The binder covers a surface of an archaeal protein, annotated as aspartate ammonia-lyase, where strands present a patch of nonpolar side chains and the neighboring loops and helices carry several lysines and arginines. The target sequence used here may be a single domain of that protein, and the binder is a helical minibinder of 80 residues.

Target sequence: MSELNISKNDISIAGEFYMAYILAKYGFKVSPTLGRTEVFDLFAQNPKGKNLTISVKTKYLSKSIEIPINKKAETRIDESLFYAFVRLNMPDGEPEFWIVPSRIVAKATIDSDKVWMDKPKRDGSKHKEVALRIFALGTHRLYPGDWEEQLEHFKSNIESLKDLK

Starting binder: MTEKEREQLEAVKDVLEYIRDETPEDSPLDELDVEILEFLMEEDYSDLAREPVEYIARNGYTYKPLKKALEIVERMLEEQ

In silico complex, binder last:
């Protein structure tokens, strides 16, 4: 796993361009920011003229997606803000993606942090506060069962974005 | 060190301990753990608190540099 053959920056760029390709293919007008803003990576306008902002998070090799995310995600809730999680499935697979509303990501990061902070360390002491959160697609120790099923609804979820007004 | 620097260093220690506890000896860190360490390097931490993470990045994302970074953190916390 630490044998990545591509830099983190290049992985992020690959995911952003893949999502831009997908969005353009489905009729969106898309403009990548290429890292020029902290909040999101893509501007997109759907076919009905609705403006959206999309934060792209990308995994290169992993079969599951567990991604570090900043605790600011707990409060960055906007009807026009979405997260696109991309699994590149390198070297031999095809990319997959999930599009998740910011409200859902916010709740998941809050819930994940609560489980983490409530679980004592091996020596019985409490975890220290950090800005780090872990968001997961699929089965995760913090999101058993029900969350996994809900995340499946977001897979390839481009059609729901096309209908937003 | 200042109280803020100590708090940041203790937070870094907590994260490094989590990664160590999940990493078999003589093993590379997995993709998530590398991403976590890179997240910490991008945080607005003092140079003191960032150094253990930067040490791992300079010496490789494997168990041995991680273990050494924890020893560095523990020494820093003892020296105040």
């Amino acid at each position: 796993m630490s044998e990545l053959n591509i830099s983190k920056n290049d992985i992020s760029i690959a995911g952003e361009f893949y999502m831009a390709y997908i969005l353009a293919k489905y009729g969106f007008k898309v403009s990548p920011t290429l890292g020029r803003t902290e909040v999101f990576d893509l501007f997109a306008q759907n076919p009905k003229g609705k403006n959206l902002t999309i934060s792209v998070k990308t995994k290169y090799l992993s079969k599951s997606i567990e991604i570090p995310i900043n605790k600011k995600a707990e409060t960055r809730i906007d009807e026009s803000l979405f997260y696109a999680f991309v699994r590149l499935n390198m070297p031999d697979g095809e990319p997959e993606f999930w599009i998740v509303p910011s409200r859902i990501v916010a709740k998941a990061t809050i819930d994940s942090d609560k489980v983490w902070m409530d679980k004592p360390k091996r020596d019985g002491s409490k975890h220290k506060e950090v800005a780090l959160r872990i968001f997961a697609l699929g089965t995760h120790r913090l999101y058993p069962g029900d969350w996994e099923e809900q995340l499946e609804h977001f897979k390839s979820n481009i059609e729901s974005l096309k209908d937003l007004k | 060190m200042t109280e803020k620097e100590r708090e940041q260093l203790e937070a870094v220690k907590d994260v490094l301990e989590y990664i160590r506890d999940e990493t078999p000896e003589d093993s590379p860190l997995d993709e998530l753990d590398v991403e976590i360490l890179e997240f910490l390097m991008e945080e607005d931490y003092s140079d003191l608190a960032r150094e253990p993470v930067e040490y791992i990045a300079r010496n490789g994302y494997t168990y041995k540099p991680l273990k050494k970074a924890l020893e560095i953190v523990e020494r820093m916390l003892e020296e105040q």

In the starting complex, binder helix 1 lies against target Trp116, Lys121, His127 and Lys128. Helix 2 sets Ile36 and Phe39 against target Leu132, while its Glu35 and Glu42 pair with target Lys59 and Lys8, respectively. All structures are models, and every effect on binding is a computed estimate that has not been tested by experiment. Each step makes one or more swaps in the parent, meaning the best binder up to that point.

## Step 1: L32N and F39W

With L32N and F39W in helix 2, the design underperforms the parent in silico. Asn32 keeps the leucine's contact with target Glu66, and Trp39 adds target Pro68 and Ile69 to the phenylalanine's partners. Binder Glu31, however, loses its packing against target Lys59 and its hydrogen bonds to the backbone of target Tyr60 and Leu61. This step cannot separate the two swaps, and neither is kept.

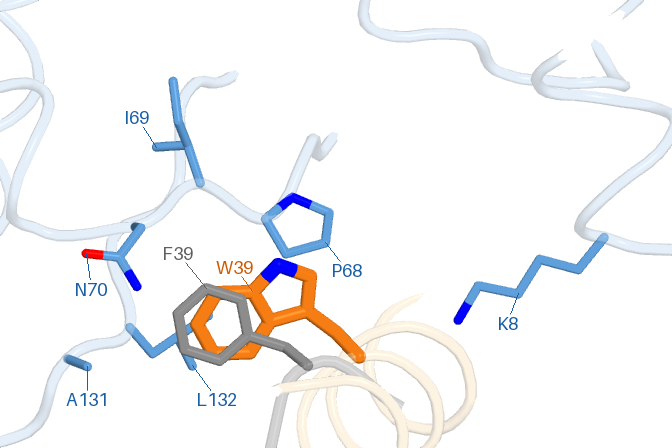
F39W among target Pro68, Ile69, Asn70, Ala131 and Leu132, with the old side chain gray, the new one orange and target residues blue. These views use one predicted model apiece and draw its polar contacts as dashes; a bond that most other predictions lack is treated as absent in the text.

## Step 2: E38P

The E38P variant is predicted to bind more weakly and is dropped. Binder Glu38 rests against target Lys8, which proline hardly reaches. Proline also removes a negative charge near that lysine and lacks the backbone NH that a helix uses for hydrogen bonding, so it may distort helix 2.

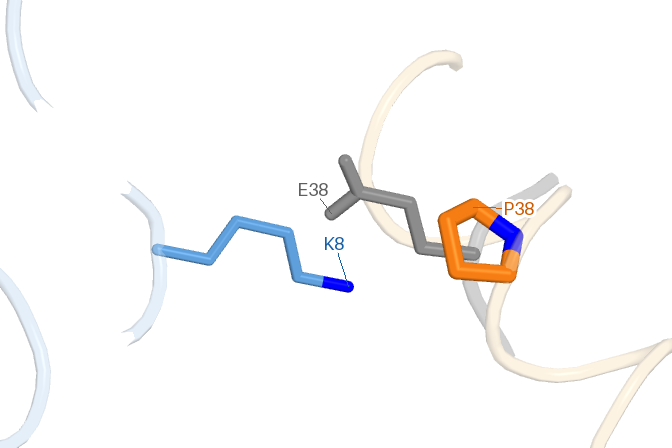
E38P beside target Lys8.

## Step 3: L32N

On its own, L32N underperforms in silico, leaving the parent unchanged. The asparagine still touches target Glu66 and adds hydrogen bonds to target Lys59 and the Ser64 backbone, while binder Glu31 stops packing against that lysine. An amide must shed water to enter an interface, and the new bonds may not repay that cost.

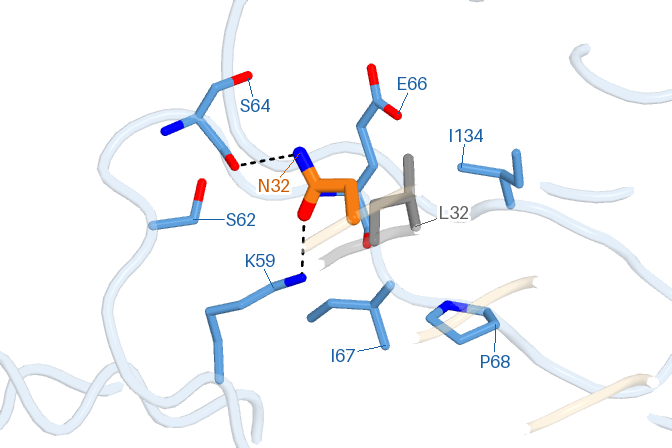
L32N with target Lys59, Ser64, Glu66 and Pro68.

## Step 4: E35W

E35W, in helix 2, is predicted to bind far more weakly and is discarded. Binder Glu35 lies against target Pro68 and forms a salt bridge with target Lys59, whereas the variant cannot be placed reliably on the target. Loss of the charge pair and the bulk of the indole ring are both plausible causes.

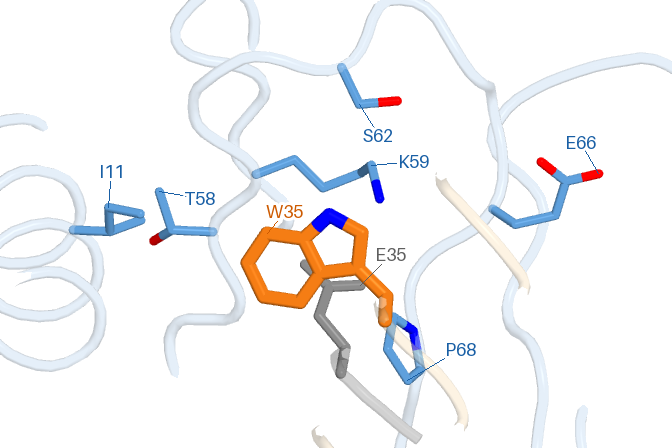
E35W near target Lys59, Glu66 and Pro68.

## Step 5: D14E and V15I

Together, D14E and V15I in helix 1 outperform the parent in silico. Glu14 preserves the aspartate's salt bridge to target Lys121 and its hydrogen bonds to target His127 and the Lys128 backbone. Ile15, one carbon larger than valine, settles against target Val130 and Leu132, which Val15 only grazes. Fuller nonpolar packing is a reasonable explanation, although neither swap is tested alone. Both are carried forward.

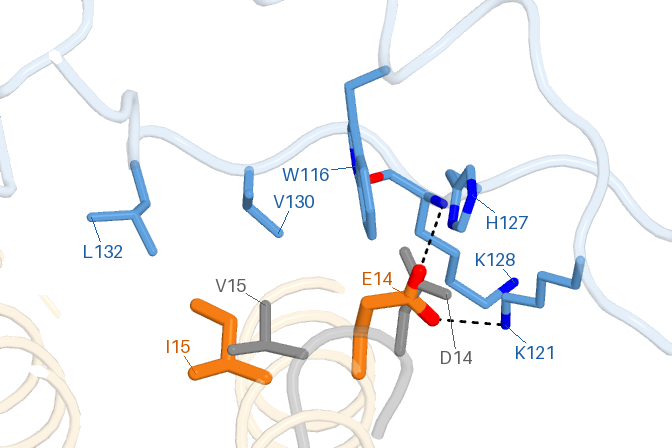
D14E and V15I with target Lys121, His127, Lys128, Val130 and Leu132.

## Step 6: L32N

In the updated parent, L32N gives a design predicted to bind more weakly, and it is not retained. Binder Leu32 now touches target Pro68 as well as Glu66. Asparagine exchanges the proline contact for hydrogen bonds to target Lys59 and Ser64, and binder Glu31 loses its hold on target Tyr60. Nonpolar packing appears to be worth more here than added polar bonds.

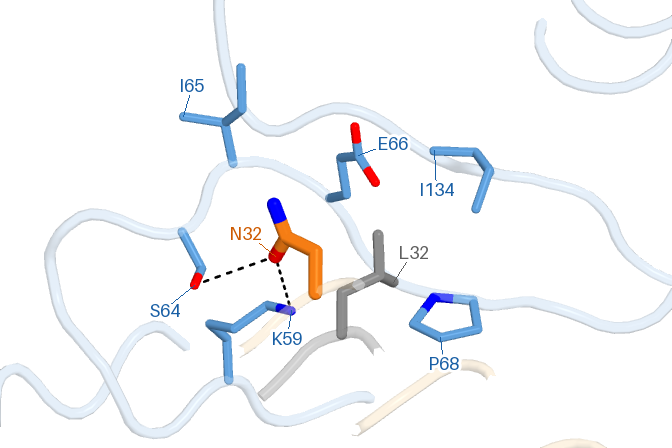
L32N beside target Lys59, Ser64, Glu66 and Pro68.

## Step 7: Y18R

The helix 1 swap Y18R is predicted to bind more tightly and becomes part of the parent. Like the tyrosine, Arg18 lies against target Trp116, and it also donates a hydrogen bond to the backbone of target Lys128. Arginine may suit this site because its long, cationic side chain can rest on an aromatic ring while reaching a carbonyl. Elsewhere, binder Glu31 gains a hydrogen bond to target Ser62.

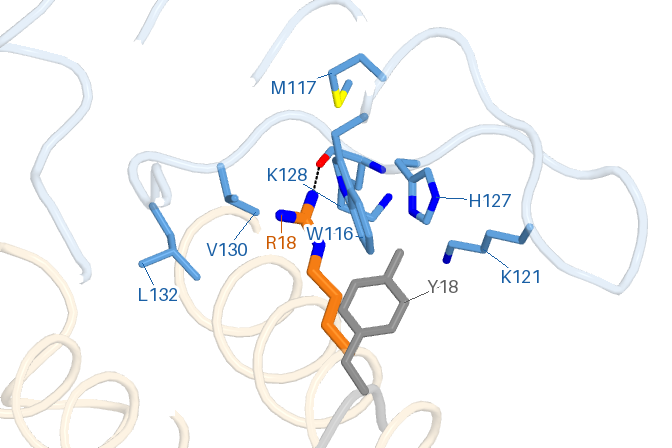
Y18R with target Trp116, Lys121 and Lys128.

## Step 8: A11W

A11W, also in helix 1, underperforms by a wide margin in silico, so the alanine stays. Binder Ala11 touches target Val130, and tryptophan extends the contact to Ala131. Meanwhile, binder Glu10 comes away from target Lys128, and binder Glu31 loses contacts with target Lys59 and Tyr60. The large ring may keep both helices from seating as before.

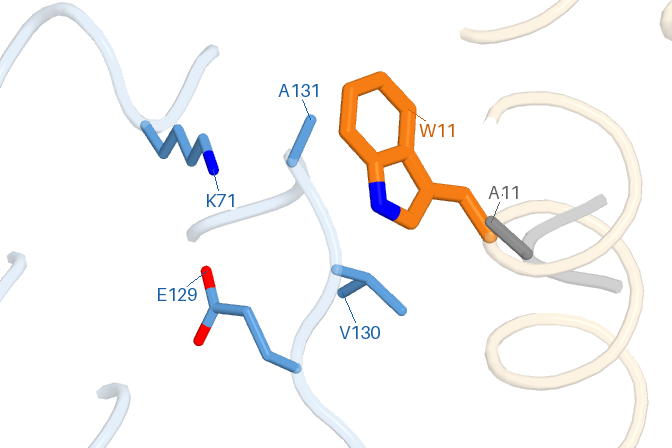
A11W next to target Val130 and Ala131.

## Step 9: L32H, I36F and E38W

Combining L32H, I36F and E38W in helix 2 yields a design predicted to bind far more weakly, and none is kept. In the parent, Leu32 meets target Glu66 and Ile67, Ile36 meets target Pro68, Leu132 and Ile134, and Glu38 meets target Lys8. The variant has no dependable modeled arrangement. Three aromatic rings may overcrowd this face, but their separate effects are unknown.

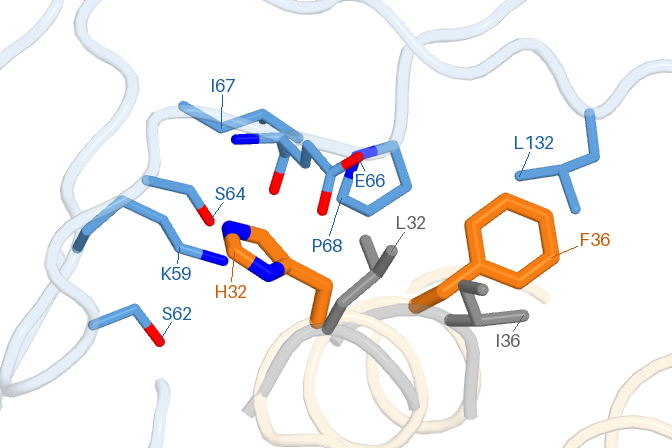
I36F and L32H, laid onto the parent's pose, near target Glu66, Ile67, Pro68 and Leu132.

## Step 10: E22D and E43L

The pair E22D and E43L strongly underperforms in silico and is set aside. Binder Glu22 only brushes target Trp116, and the shorter aspartate makes no lasting contact. In the loop after helix 2, Leu43 touches target Ala131 but cannot form the glutamate's hydrogen bond to target Asn70. Binder Glu10 and Arg18 also lose contacts with target Lys128, so the cost may be spread over several sites.

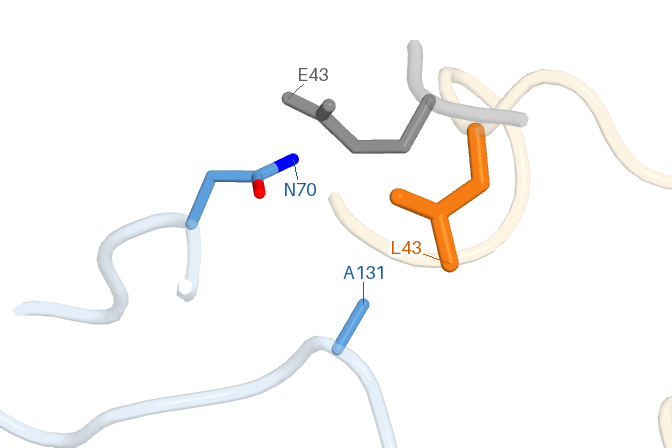
E43L with target Asn70 and Ala131.

## Step 11: E31K and I36V

With E31K and I36V in helix 2, the design is predicted to bind much more weakly, and the parent stands. Binder Glu31 hydrogen-bonds to the backbone of target Tyr60, Leu61 and Ser62. Lysine cannot accept such bonds and instead pairs with target Glu3. Val36 keeps target Pro68 and Leu132 but falls short of Ile134. Either loss could contribute, and the new salt bridge evidently does not compensate.

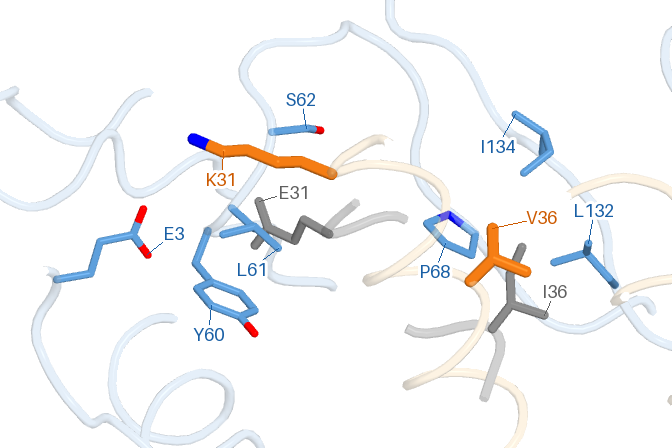
E31K and I36V with target Glu3, Tyr60, Leu61, Ser62, Leu132 and Ile134.

## Step 12: E22I and Y45L

E22I with Y45L underperforms severely in silico and is not adopted. Binder Glu22 makes little contact in the parent, whereas the loop residue Tyr45 lies against target Ala131 and hydrogen-bonds to its backbone. Leucine has neither the ring nor the hydroxyl, which may matter, but the variant's placement is too uncertain to show what either swap does.

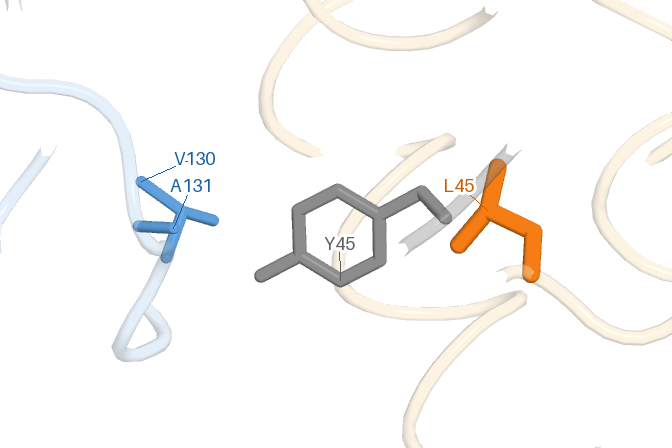
Y45L near target Val130 and Ala131.

## Step 13: L32N and I36S

The variant carrying L32N and I36S is predicted to bind far more weakly and is discarded. Asn32 gains a hydrogen bond to target Lys59 but leaves Ile67. Ser36 only skims target Leu132, where isoleucine covers Pro68, Leu132 and Ile134, and binder Glu31 loses contacts with target Lys59 and Tyr60. The two polar side chains probably leave the nonpolar patch poorly covered.

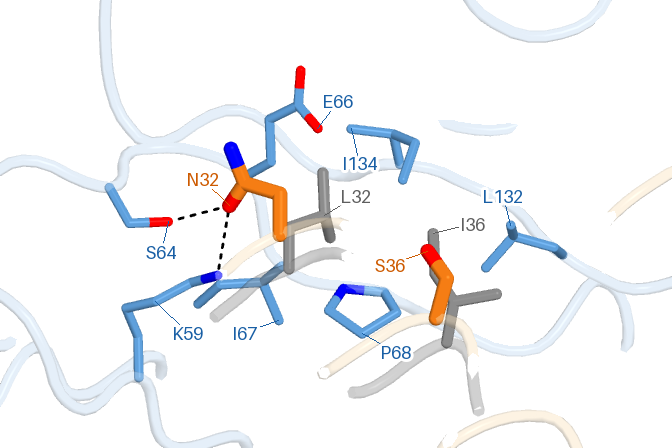
L32N and I36S with target Lys59, Glu66, Pro68, Leu132 and Ile134.

## Step 14: E10Q, E14L and R18T

Changing helix 1 by E10Q, E14L and R18T makes the design underperform greatly in silico, so all three are dropped. In the parent, each of these positions contacts target Lys128, while Glu14 also pairs with target Lys121 and Arg18 rests on target Trp116. No trustworthy complex emerges for the variant. The charged network seems important as a group, though no single member is isolated.

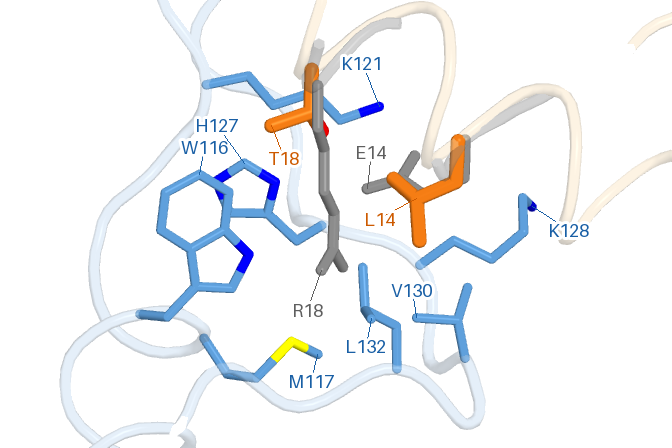
E14L and R18T, laid onto the parent's pose, near target Trp116, Lys121, His127 and Lys128.

## Step 15: I15K

I15K alone is predicted to bind far more weakly, and isoleucine is retained. Binder Ile15 sits against target Val130 and Leu132, while the lysine variant finds no well-defined position on the target. Burying a charge against these nonpolar side chains is the likely penalty.

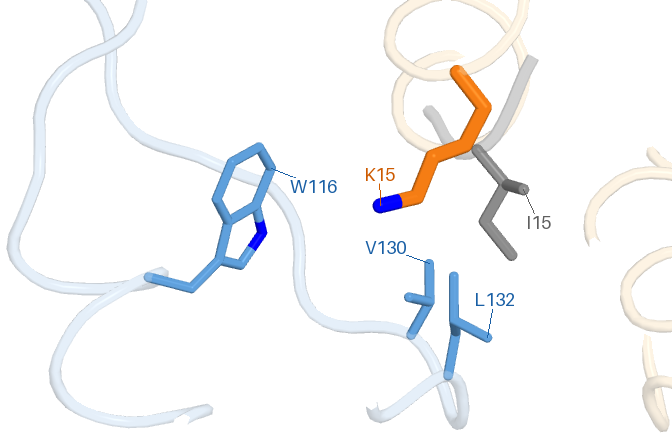
I15K beside target Trp116, Val130 and Leu132.

## Step 16: R20Y, S27G and E54R

R20Y in helix 1, S27G in the following loop and E54R in helix 3 jointly outperform the parent in silico, and all are carried forward. None of these positions has a persistent target contact before or after. Elsewhere, binder Glu22 gains a salt bridge to target Arg141, binder Pro28 meets target Ser2, and binder Leu29 forms a main-chain hydrogen bond with target Glu3. Hydrogen bonds from binder Arg18 to target Lys128 and from binder Glu31 to target Ser62 are lost. Glycine might let the loop approach the target's N-terminus, but the contacts do not reveal which swap is responsible.

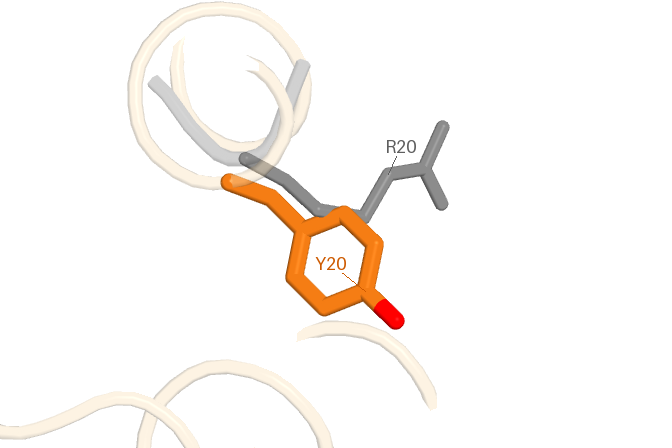
R20Y, with no target residue close enough to be drawn.

## Step 17: L32N, E35D and F39W

The combination of L32N, E35D and F39W underperforms heavily in silico and is rejected. Asn32 forms hydrogen bonds to target Lys59, Ser64 and Glu66 but gives up Pro68 and Ile134. Asp35 pairs with target Lys8 and Lys59 yet lacks the glutamate's packing, and Trp39 moves from target Asn70 and Ala131 toward Pro68. The binder shifts, and its loop loses contacts with target Ser2 and Glu3. Extra polar bonds apparently fail to offset the altered fit.

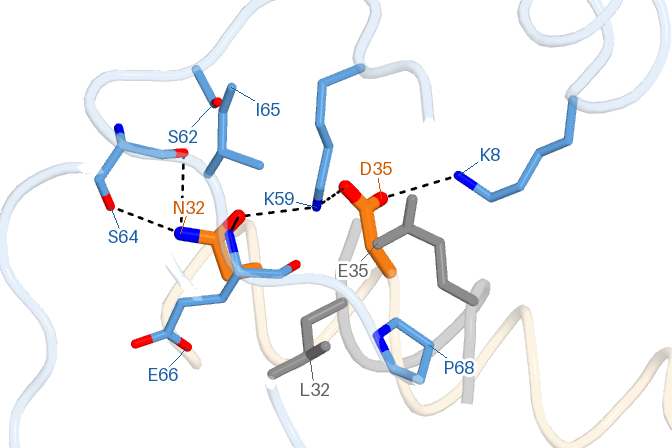
L32N and E35D with target Lys8, Lys59, Ser64, Glu66 and Pro68.

## Step 18: F39W

By itself, F39W is predicted to bind more weakly, so phenylalanine remains. Trp39 keeps target Asn70, Ala131 and Leu132 and adds Pro68 and Ile69. The binder moves, however, separating its Ala11 from target Val130 and breaking the loop contacts with target Ser2 and Glu3. The larger ring seems to gain local contact at the expense of the wider interface.

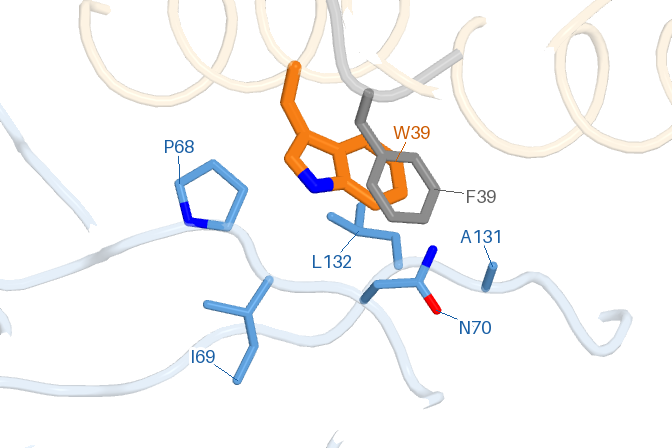
F39W among target Pro68, Ile69, Asn70, Ala131 and Leu132.

## The final design

The best design is the one from step 16, which carries D14E, V15I, Y18R, R20Y, S27G and E54R. It far outperforms the starting binder in silico, and its interface is modeled with confidence.

Final binder: MTEKEREQLEAVKEILERIYDETPEDGPLDELDVEILEFLMEEDYSDLAREPVRYIARNGYTYKPLKKALEIVERMLEEQ

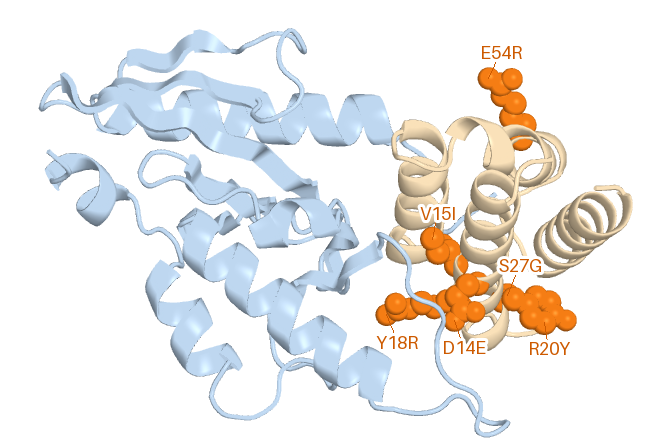
The final complex, with the target pale blue, the binder pale orange and side chains that differ from the start as orange spheres.

## What the target asks of a binder

The predictions favor moderately sized nonpolar side chains over the patch formed by target Pro68, Val130, Ala131, Leu132 and Ile134. Binder Ile15, Leu32, Ile36 and Phe39 fill this role, with a small alanine at position 11.

Around that patch, they favor glutamates at binder position 14 for target Lys121, at 35 for target Lys59, and at 31 for the backbone of target Tyr60 and Leu61. Arginine is preferred to tyrosine at binder position 18, against target Trp116. Binder Glu38, Glu43 and Tyr45 extend the interface to target Lys8, Asn70 and Ala131, respectively. Support for positions 14, 31, 36, 43 and 45 comes only from combined swaps, as does the sign that residues outside the interface can improve the modeled fit.

The predictions disfavor lysine at binder position 15, asparagine at 32, proline at 38, and tryptophan at 11, 35 or 39. More broadly, they favor keeping both helices and their connecting loop seated over adding a hydrogen bond or a larger ring at any one site.